# Side-chain replacements in a minibinder against a DUF4265 protein

The target was a DUF4265 domain-containing protein from Burkholderiaceae.

Target sequence: MSYEYSIRLDSGKHSADNVMSELRRGPIIVYEKDNCIALKDPKSLNTWAYDLRVFKVGENELLLEITNATNDLYESIRSALPSGYSITEVEDEDELSLAQIFRLI

Starting minibinder: SEEAAIRAEIRRIRRRIRRLRRMFVRYMAYFRANGISPESFRWLREFFQDRFRKNFARLRELQRELQ

Modelled complex:
């Protein structure tokens, strides 16, 4: 089961390209192509090819697909995000925190 | 009442379909404007198509229950 979230960045100072660039600097990428980066926690023992994917879907918008949430993945995403963003679940419109979508709270 | 609950669920599904359609149109327009290869957004297109399919099926089921 996966969960899908939209991350909207505050315009003006930061773009989805900046976030993707920060994610590319991390060591846990299993693949990247065009507008997508897939990450896998190296401690994960599941048979999935990736634990999450990040898609650039707008100049200031990312789509996050989470199949398996881990604290190391949370820290990787948190470190790549600027201050000034909002997160909503794709099928609902309730705003969530990064910690909520990674099930830390 | 049961009828009122069904009508409320129909309204929720219709709102969700409208929201999903707006997102899908926005994302596809972005991909086309930026030359993103069809392979790179295939999963996302199929994700939205699947969610449309599921929501429309549920909507039709609920509408039948009112008849």
């Amino acid at each position: 089961m996966s969960y899908e979230y939209s991350i909207r960045l505050d315009s003006g100072k930061h773009s989805a390209d900046n976030v993707m660039s920060e994610l590319r600097r991390g060591p846990i990428i299993v693949y990247e192509k065009d507008n997508c980066i897939a990450l896998k926690d190296p401690k994960s023992l599941n048979t999935w090819a990736y634990d999450l994917r990040v898609f650039k879907v707008g100049e200031n918008e990312l789509l996050l697909e989470i199949t398996n949430a881990t604290n190391d993945l949370y820290e990787s995403i948190r470190s790549a995000l600027p201050s000034g963003y909002s997160i909503t679940e794709v099928e609902d419109e309730d705003e969530l925190s990064l910690a909520q979508i990674f099930r830390l709270i | 009442s049961e009828e009122a609950a069904i009508r409320a669920e129909i309204r929720r599904i219709r709102r969700r379909i409208r929201r999903l359609r707006r997102m899908f149109v926005r994302y596809m327009a972005y991909f086309r404007a930026n030359g993103i290869s069809p392979e790179s957004f295939r999963w996302l297109r199929e994700f939205f198509q699947d969610r449309f399919r599921k929501n429309f099926a549920r909507l039709r089921e609920l509408q039948r229950e009112l008849q």

Every structure and binding effect described here was predicted by computation, not measured.

## R22F

Binder R22, in helix 1, had no steady contact with the target. Replacing it with phenylalanine gave a variant that ranked lower than the starting design, which remained the template. F22 found no partner either, and small contact changes elsewhere did not clearly explain the loss.

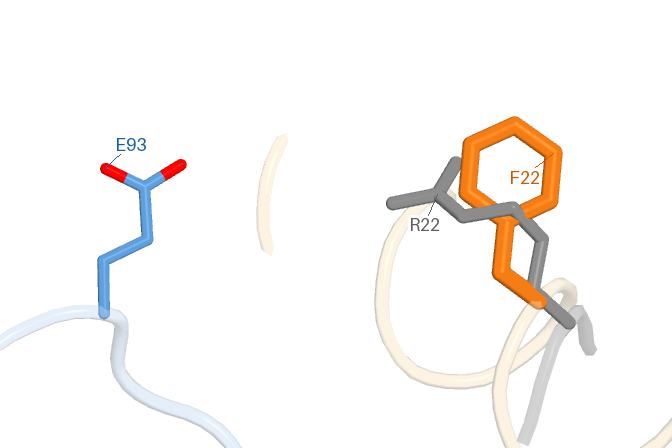
R22F near target E93, with the old side chain in gray, the new one in orange and target residues in blue. Only one of the repeated predictions is pictured each time, with dashes for its possible hydrogen bonds; the text goes by what most predictions agree on, which may be fewer bonds.

## R11A

R11, earlier in helix 1 of the binder, also lacked a steady target contact. With alanine there, the rank was essentially unchanged, and the template was kept. A11 likewise stayed off the interface, suggesting that this position needed neither length nor charge.

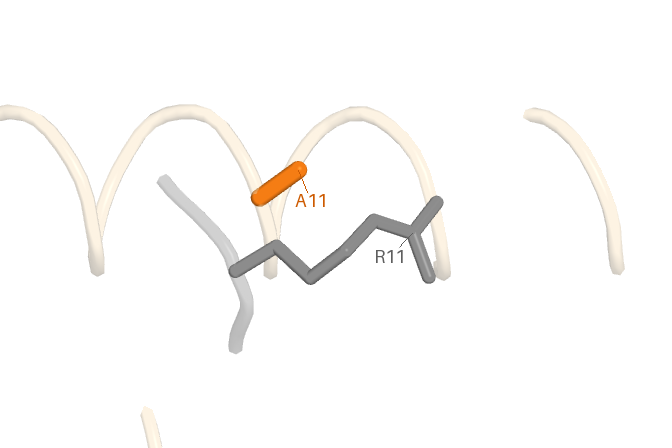
R11A, with no target residue close enough to be drawn.

## Y27H and N34Q

Two helix 1 residues were replaced together. Binder Y27 had packed on target V57 and E61 and hydrogen-bonded to E61, while binder N34 only grazed target E59. The variant was predicted to bind worse and was dropped.

H27 kept the packing but hydrogen-bonded to the backbone of target V57 instead of to E61. Q34 made no steady contact, and binder W43 lost its packing on target R53. The cost could not be assigned to either replacement.

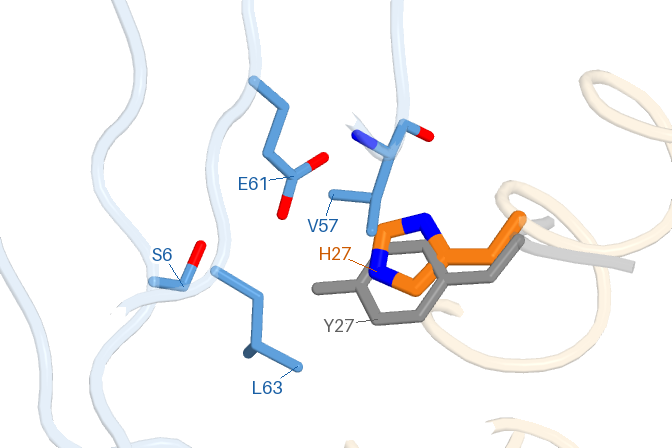
Y27H with target S6, V57, E61 and L63.

## Y30R

Binder Y30, in helix 1, lay against target K56, V57, G58 and E59, where a strand runs into a loop. The arginine variant ranked far lower and was discarded. It could not be placed on the target with confidence, so its contacts were unknown. A flexible, charged chain was probably a poor substitute for a flat ring on this surface.

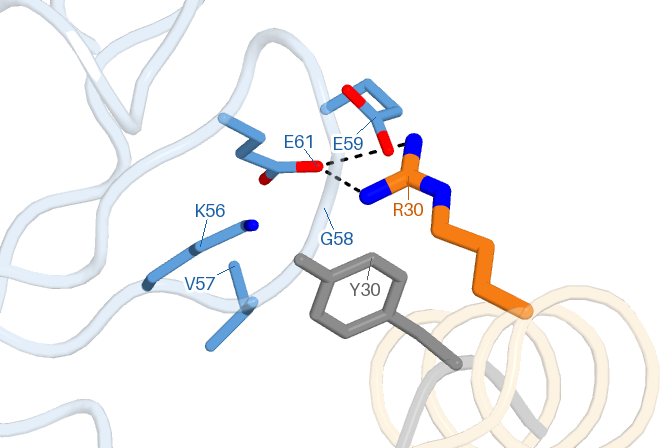
Y30R with target K56, V57, G58, E59 and E61.

## R26Q and Y30D

This variant replaced binder R26, which formed a salt bridge with target E61 while lying near the like-charged target R8, and Y30, which covered target K56 to E59. It was predicted to bind far worse, leaving the template unchanged. No reliable bound arrangement emerged. Aspartate was probably too short and polar to stand in for the ring, although loss of the salt bridge may have contributed.

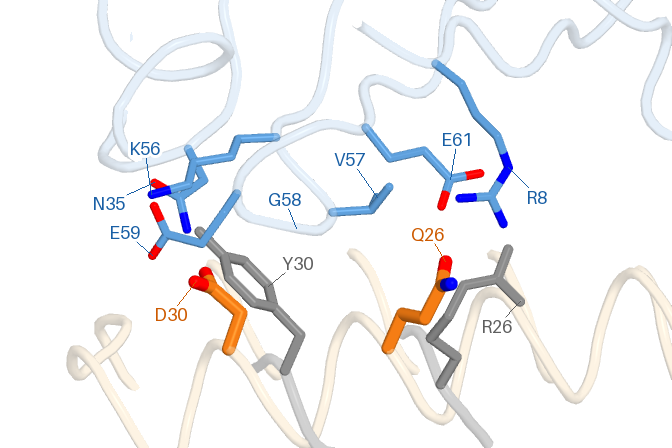
Y30D and R26Q with target R8, N35, K56, V57, G58, E59 and E61.

## F47H

In helix 2, binder F47 packed on target E4 and V90. Histidine at this position ranked lower and was not retained.

H47 packed on E4 and hydrogen-bonded to it but no longer reached V90, and binder R19 lost its hydrogen bond to the V90 backbone. The new polar contact apparently did not make up for the larger, more hydrophobic ring.

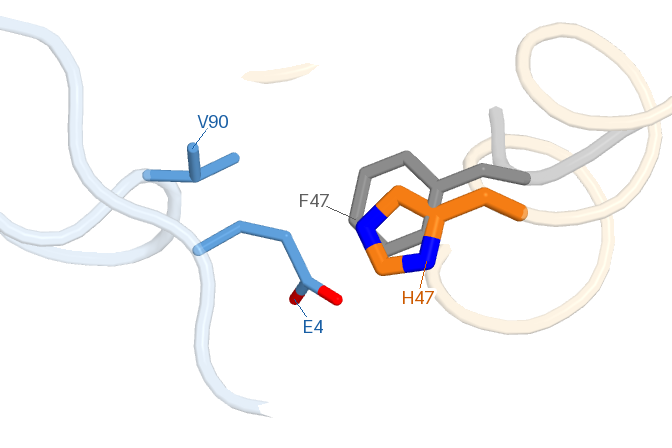
F47H with target E4 and V90.

## Y30N

Binder Y30, the ring spanning target K56 to E59, was next replaced with asparagine. The variant fell far below the template in rank and was set aside.

N30 hydrogen-bonded to the backbone of target K56 and V57, but its packing shrank to V57 and G58. Broad coverage by a ring seemed to matter more here than polar bonds to the backbone.

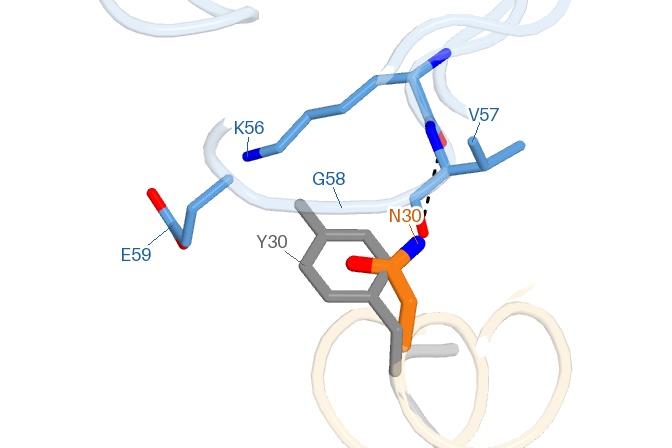
Y30N with target K56, V57, G58 and E59.

## M23V and Y30E

Binder M23, in helix 1, packed on target V90, and Y30 on target K56 to E59. With valine and glutamate in their places, the design was predicted to bind much worse, and neither was kept.

V23 still packed on V90, whereas E30 covered only V57 and G58 and brought a negative charge toward target E59. Position 30 was the likelier cause, given the other replacements there, but M23V was not tested alone.

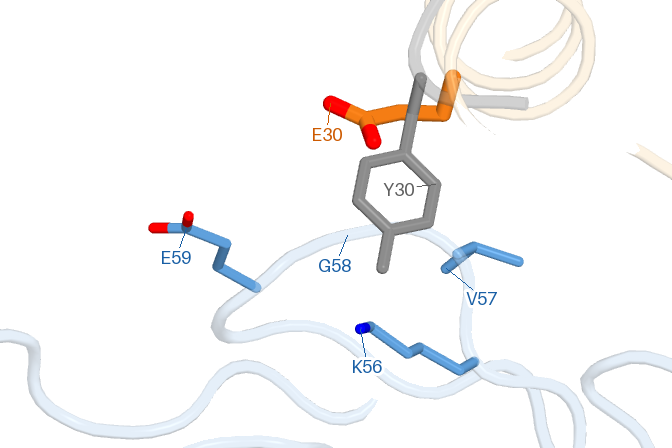
Y30E with target K56, V57, G58 and E59.

## Y27S

Serine replaced binder Y27, which had packed on target V57 and E61 and hydrogen-bonded to the latter. This variant ranked far lower, so the template stood.

S27 packed on V57 and hydrogen-bonded to its backbone, but lost E61. Binder Y30 and F31 also lost their packing on V57, although binder L44 gained it. The ring at 27 probably filled space that helped seat its neighbors against this valine.

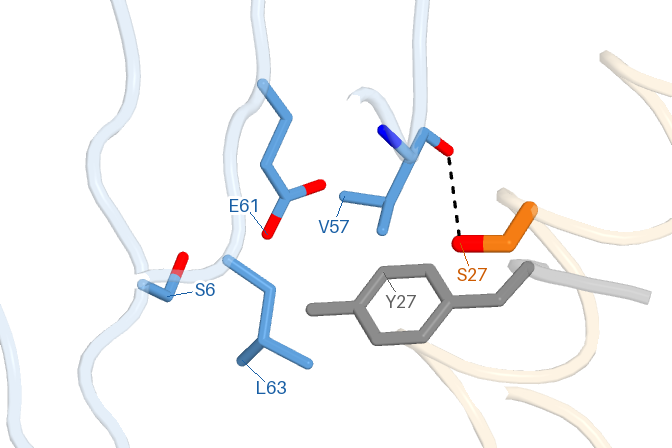
Y27S with target S6, V57, E61 and L63.

## F31L

Binder F31, late in helix 1, packed on target V57. The leucine variant was predicted to bind about as well as the template and did not displace it. L31 only brushed target N35 and K56. Direct packing on V57 from this position thus seemed dispensable, at least while the side chain stayed hydrophobic.

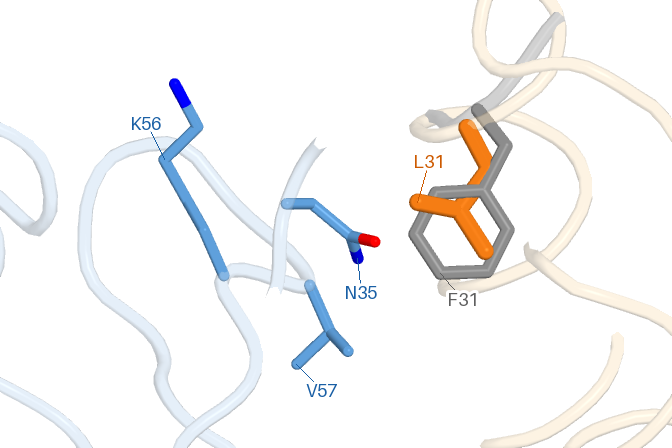
F31L with target N35, K56 and V57.

## R19Q

From helix 1, binder R19 hydrogen-bonded to the backbone of target V90, packed on D92 and E93, and formed a salt bridge with E93. Glutamine lowered the rank and was not carried forward.

Q19 hydrogen-bonded to the backbone of target E89, V90 and D92 and still packed on E93, but the salt bridge was gone. This acidic loop likely favored a positive charge over additional neutral hydrogen bonds.

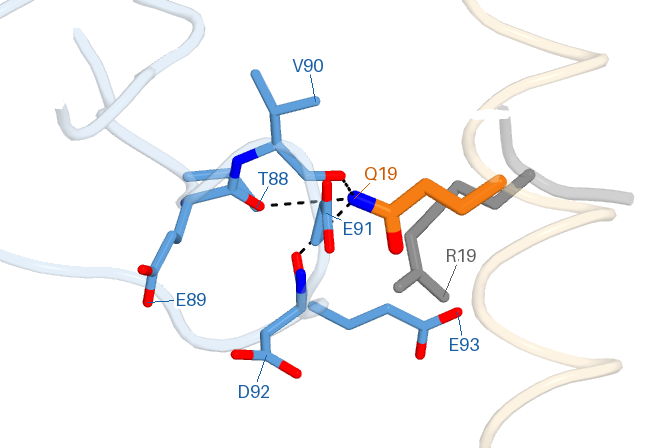
R19Q with target T88, E89, V90, E91, D92 and E93.

## N34Q and S40A

Binder N34, which grazed target E59, was replaced together with binder S40, which packed on and hydrogen-bonded to target D34 from helix 2. The variant ranked higher and became the new template.

Q34 lightly touched target K56 and E59, and A40 made only slight contact with target D34. Nearby, binder S37 gained a backbone hydrogen bond to D34 and binder F31 gained packing on target N35, while binder W43 lost target R53 and E65. Alanine, which favors helices, may have helped the binder settle against the D34–N35 loop, but neither replacement was isolated.

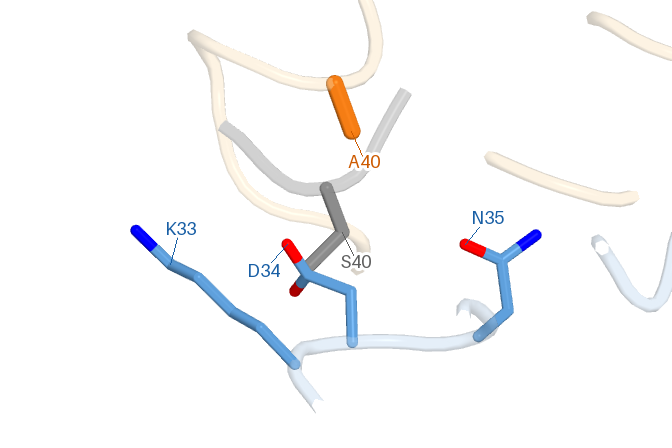
S40A with target K33, D34 and N35.

## W43L

In the new template, binder W43 in helix 2 packed only on target F55. The leucine variant was predicted to bind better, and it became the template in turn, retaining N34Q and S40A.

L43 packed on target Y31 and C36 as well as F55, and binder E39 gained a hydrogen bond to Y31. The compact, branched side chain probably fitted this hydrophobic patch on the target's strands better than the bulky indole did.

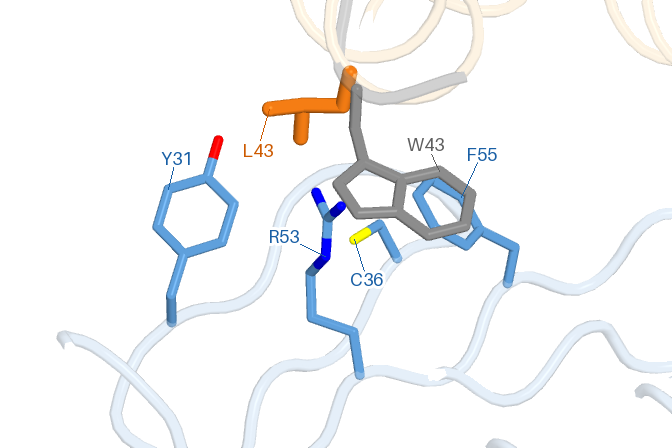
W43L with target Y31, C36, R53 and F55, the old binder laid onto the new pose.

## F31R and R51K

Binder F31 now packed on target N35 and V57, and binder R51, in helix 2, packed on and formed a salt bridge with target E4. Replacing both gave a far lower rank, and the pair was rejected.

K51 preserved the contacts with E4, but R31 had no steady partner. Elsewhere, binder R16 lost its bonds to the target E91 backbone and to D92, and binder R42 came near the like-charged target K33. A charge at the formerly hydrophobic position 31 was the more plausible cause, though R51K could not be excluded.

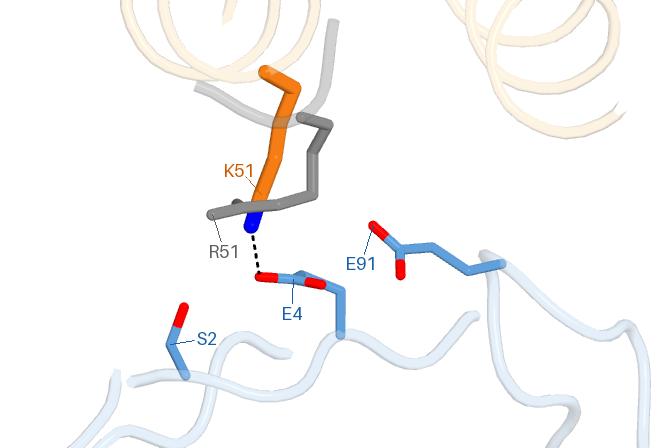
R51K with target S2, E4 and E91.

## F48Y

Binder F48, in helix 2, had only marginal contact with target L63. Tyrosine there was predicted to bind far worse and was not adopted.

Y48 packed on target V90, and binder R51 gained packing on target E91. However, binder R16 lost its salt bridge with E91, and binder Y30 and E39 lost hydrogen bonds to target E59 and Y31, respectively. The added hydroxyl may have shifted the helices, but the contacts only partly explained so large a drop.

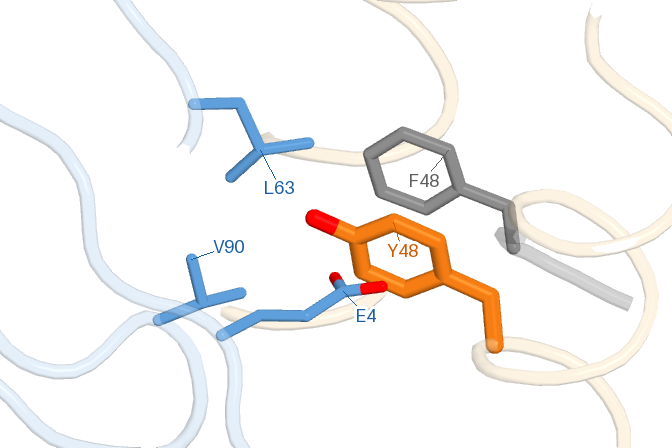
F48Y with target E4, L63 and V90.

## Y27H

Histidine was tried again at binder position 27, this time alone. In this template, Y27 packed on target V57, E61 and L63 and hydrogen-bonded to E61. The rank stayed about level, and tyrosine was retained.

H27 lost E61 but still packed on V57 and L63. Set against the serine result, this suggested that a ring mattered more than the hydrogen bond. The earlier pairing of Y27H with N34Q had ranked lower on a different template, so the tolerance may have depended on context.

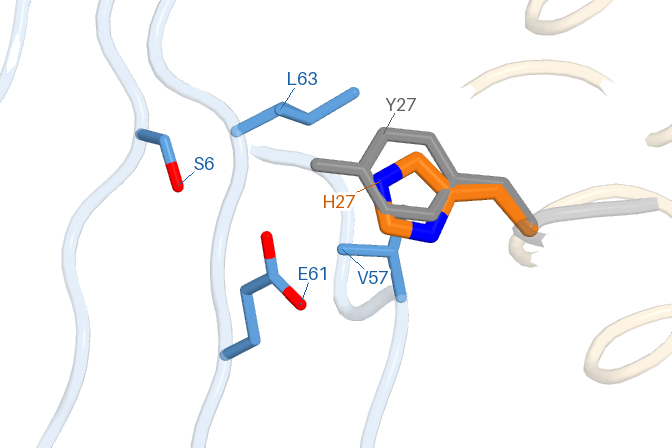
Y27H with target S6, V57, E61 and L63.

## D50E

Binder D50, in helix 2, made no steady target contact. Lengthening it to glutamate left predicted binding much the same, and the template was kept. E50 remained off the interface, and a new salt bridge between binder K54 and target E91 brought no evident benefit.

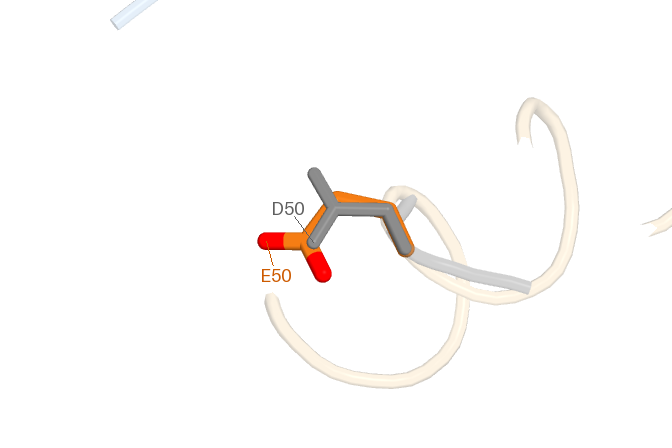
D50E, with no target residue near enough to be shown.

## R21Q

Binder R21, in helix 1, had no steady partner on the target. The glutamine variant ranked about level with the template and was not taken forward. Q21 made no steady contact either, so the charge here appeared to matter little.

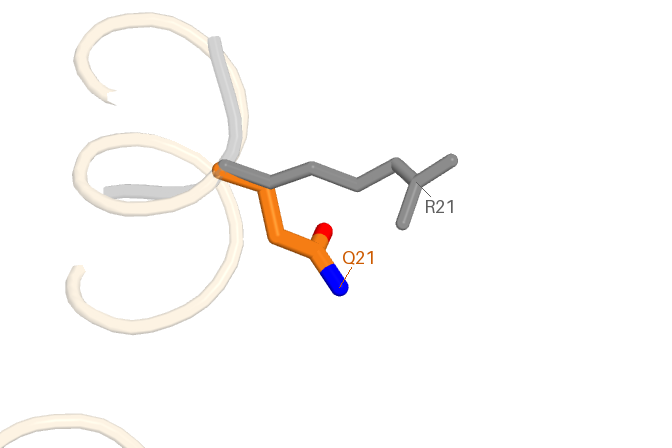
R21Q, with no target residue within drawing range.

## R26N and F31S

This variant replaced binder R26, salt-bridged to target E61 and close to target R8, and binder F31, packed on target N35 and V57. It was predicted to bind worse, and the template was unchanged.

N26 made no steady contact, and S31 only skimmed N35. Binder R19 also lost a hydrogen bond to the target E91 backbone. Losing the salt bridge, the hydrophobic bulk or both could have accounted for the decline.

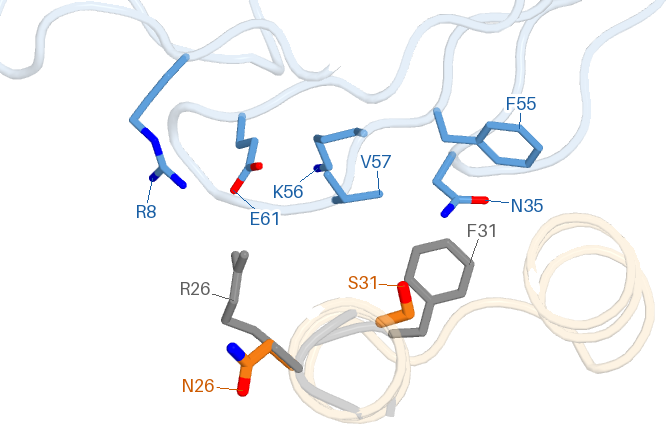
F31S and R26N with target R8, N35, F55, K56, V57 and E61.

## The final design

The best design carried N34Q, S40A and W43L. It ranked higher than the starting design, and its interface was predicted with confidence.

Final minibinder: SEEAAIRAEIRRIRRRIRRLRRMFVRYMAYFRAQGISPEAFRLLREFFQDRFRKNFARLRELQRELQ

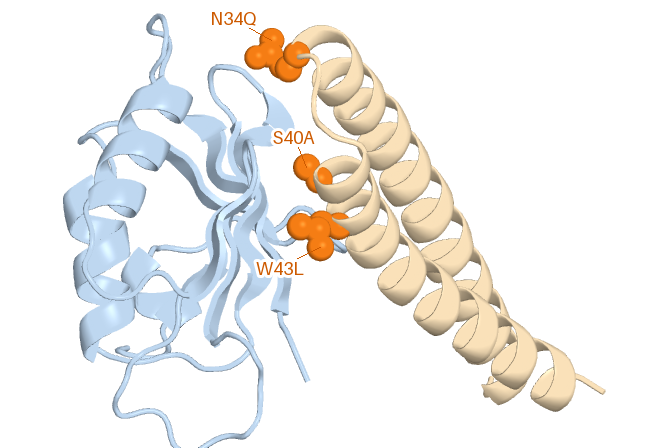
The final complex, with the target in pale blue, the binder in pale orange and side chains differing from the start as orange spheres.

## What the predictions favored against this target

The predictions favored rings on helix 1 against the target surface around V57. Binder Y30, covering target K56 to E59, was especially sensitive, as every variant that replaced it ranked far lower. Position 27 appeared to need a ring over target V57 and L63, with tyrosine the safer choice. Position 31 accepted phenylalanine or leucine, whereas variants with arginine or serine there ranked lower, each alongside another replacement.

On helix 2, they favored leucine over tryptophan at 43, against target Y31, C36 and F55. Phenylalanine was preferred to histidine at 47, which finally packed on target E4, L63 and E65, and to tyrosine at 48. Alanine at 40, beside target D34, was favored together with glutamine at binder position 34.

Binder arginines met the target's acidic residues: R16 paired with E91 and D92, R19 with E93, R26 with E61 and R51 with E4. Only R19 was tested alone, and it was preferred to glutamine. Binder positions 11, 21 and 50 tolerated the replacements tried, but R22F showed that lacking a contact did not make a position free to change. Above all, the predictions disfavored trading hydrophobic packing or a salt bridge for small polar side chains, even when these formed new hydrogen bonds.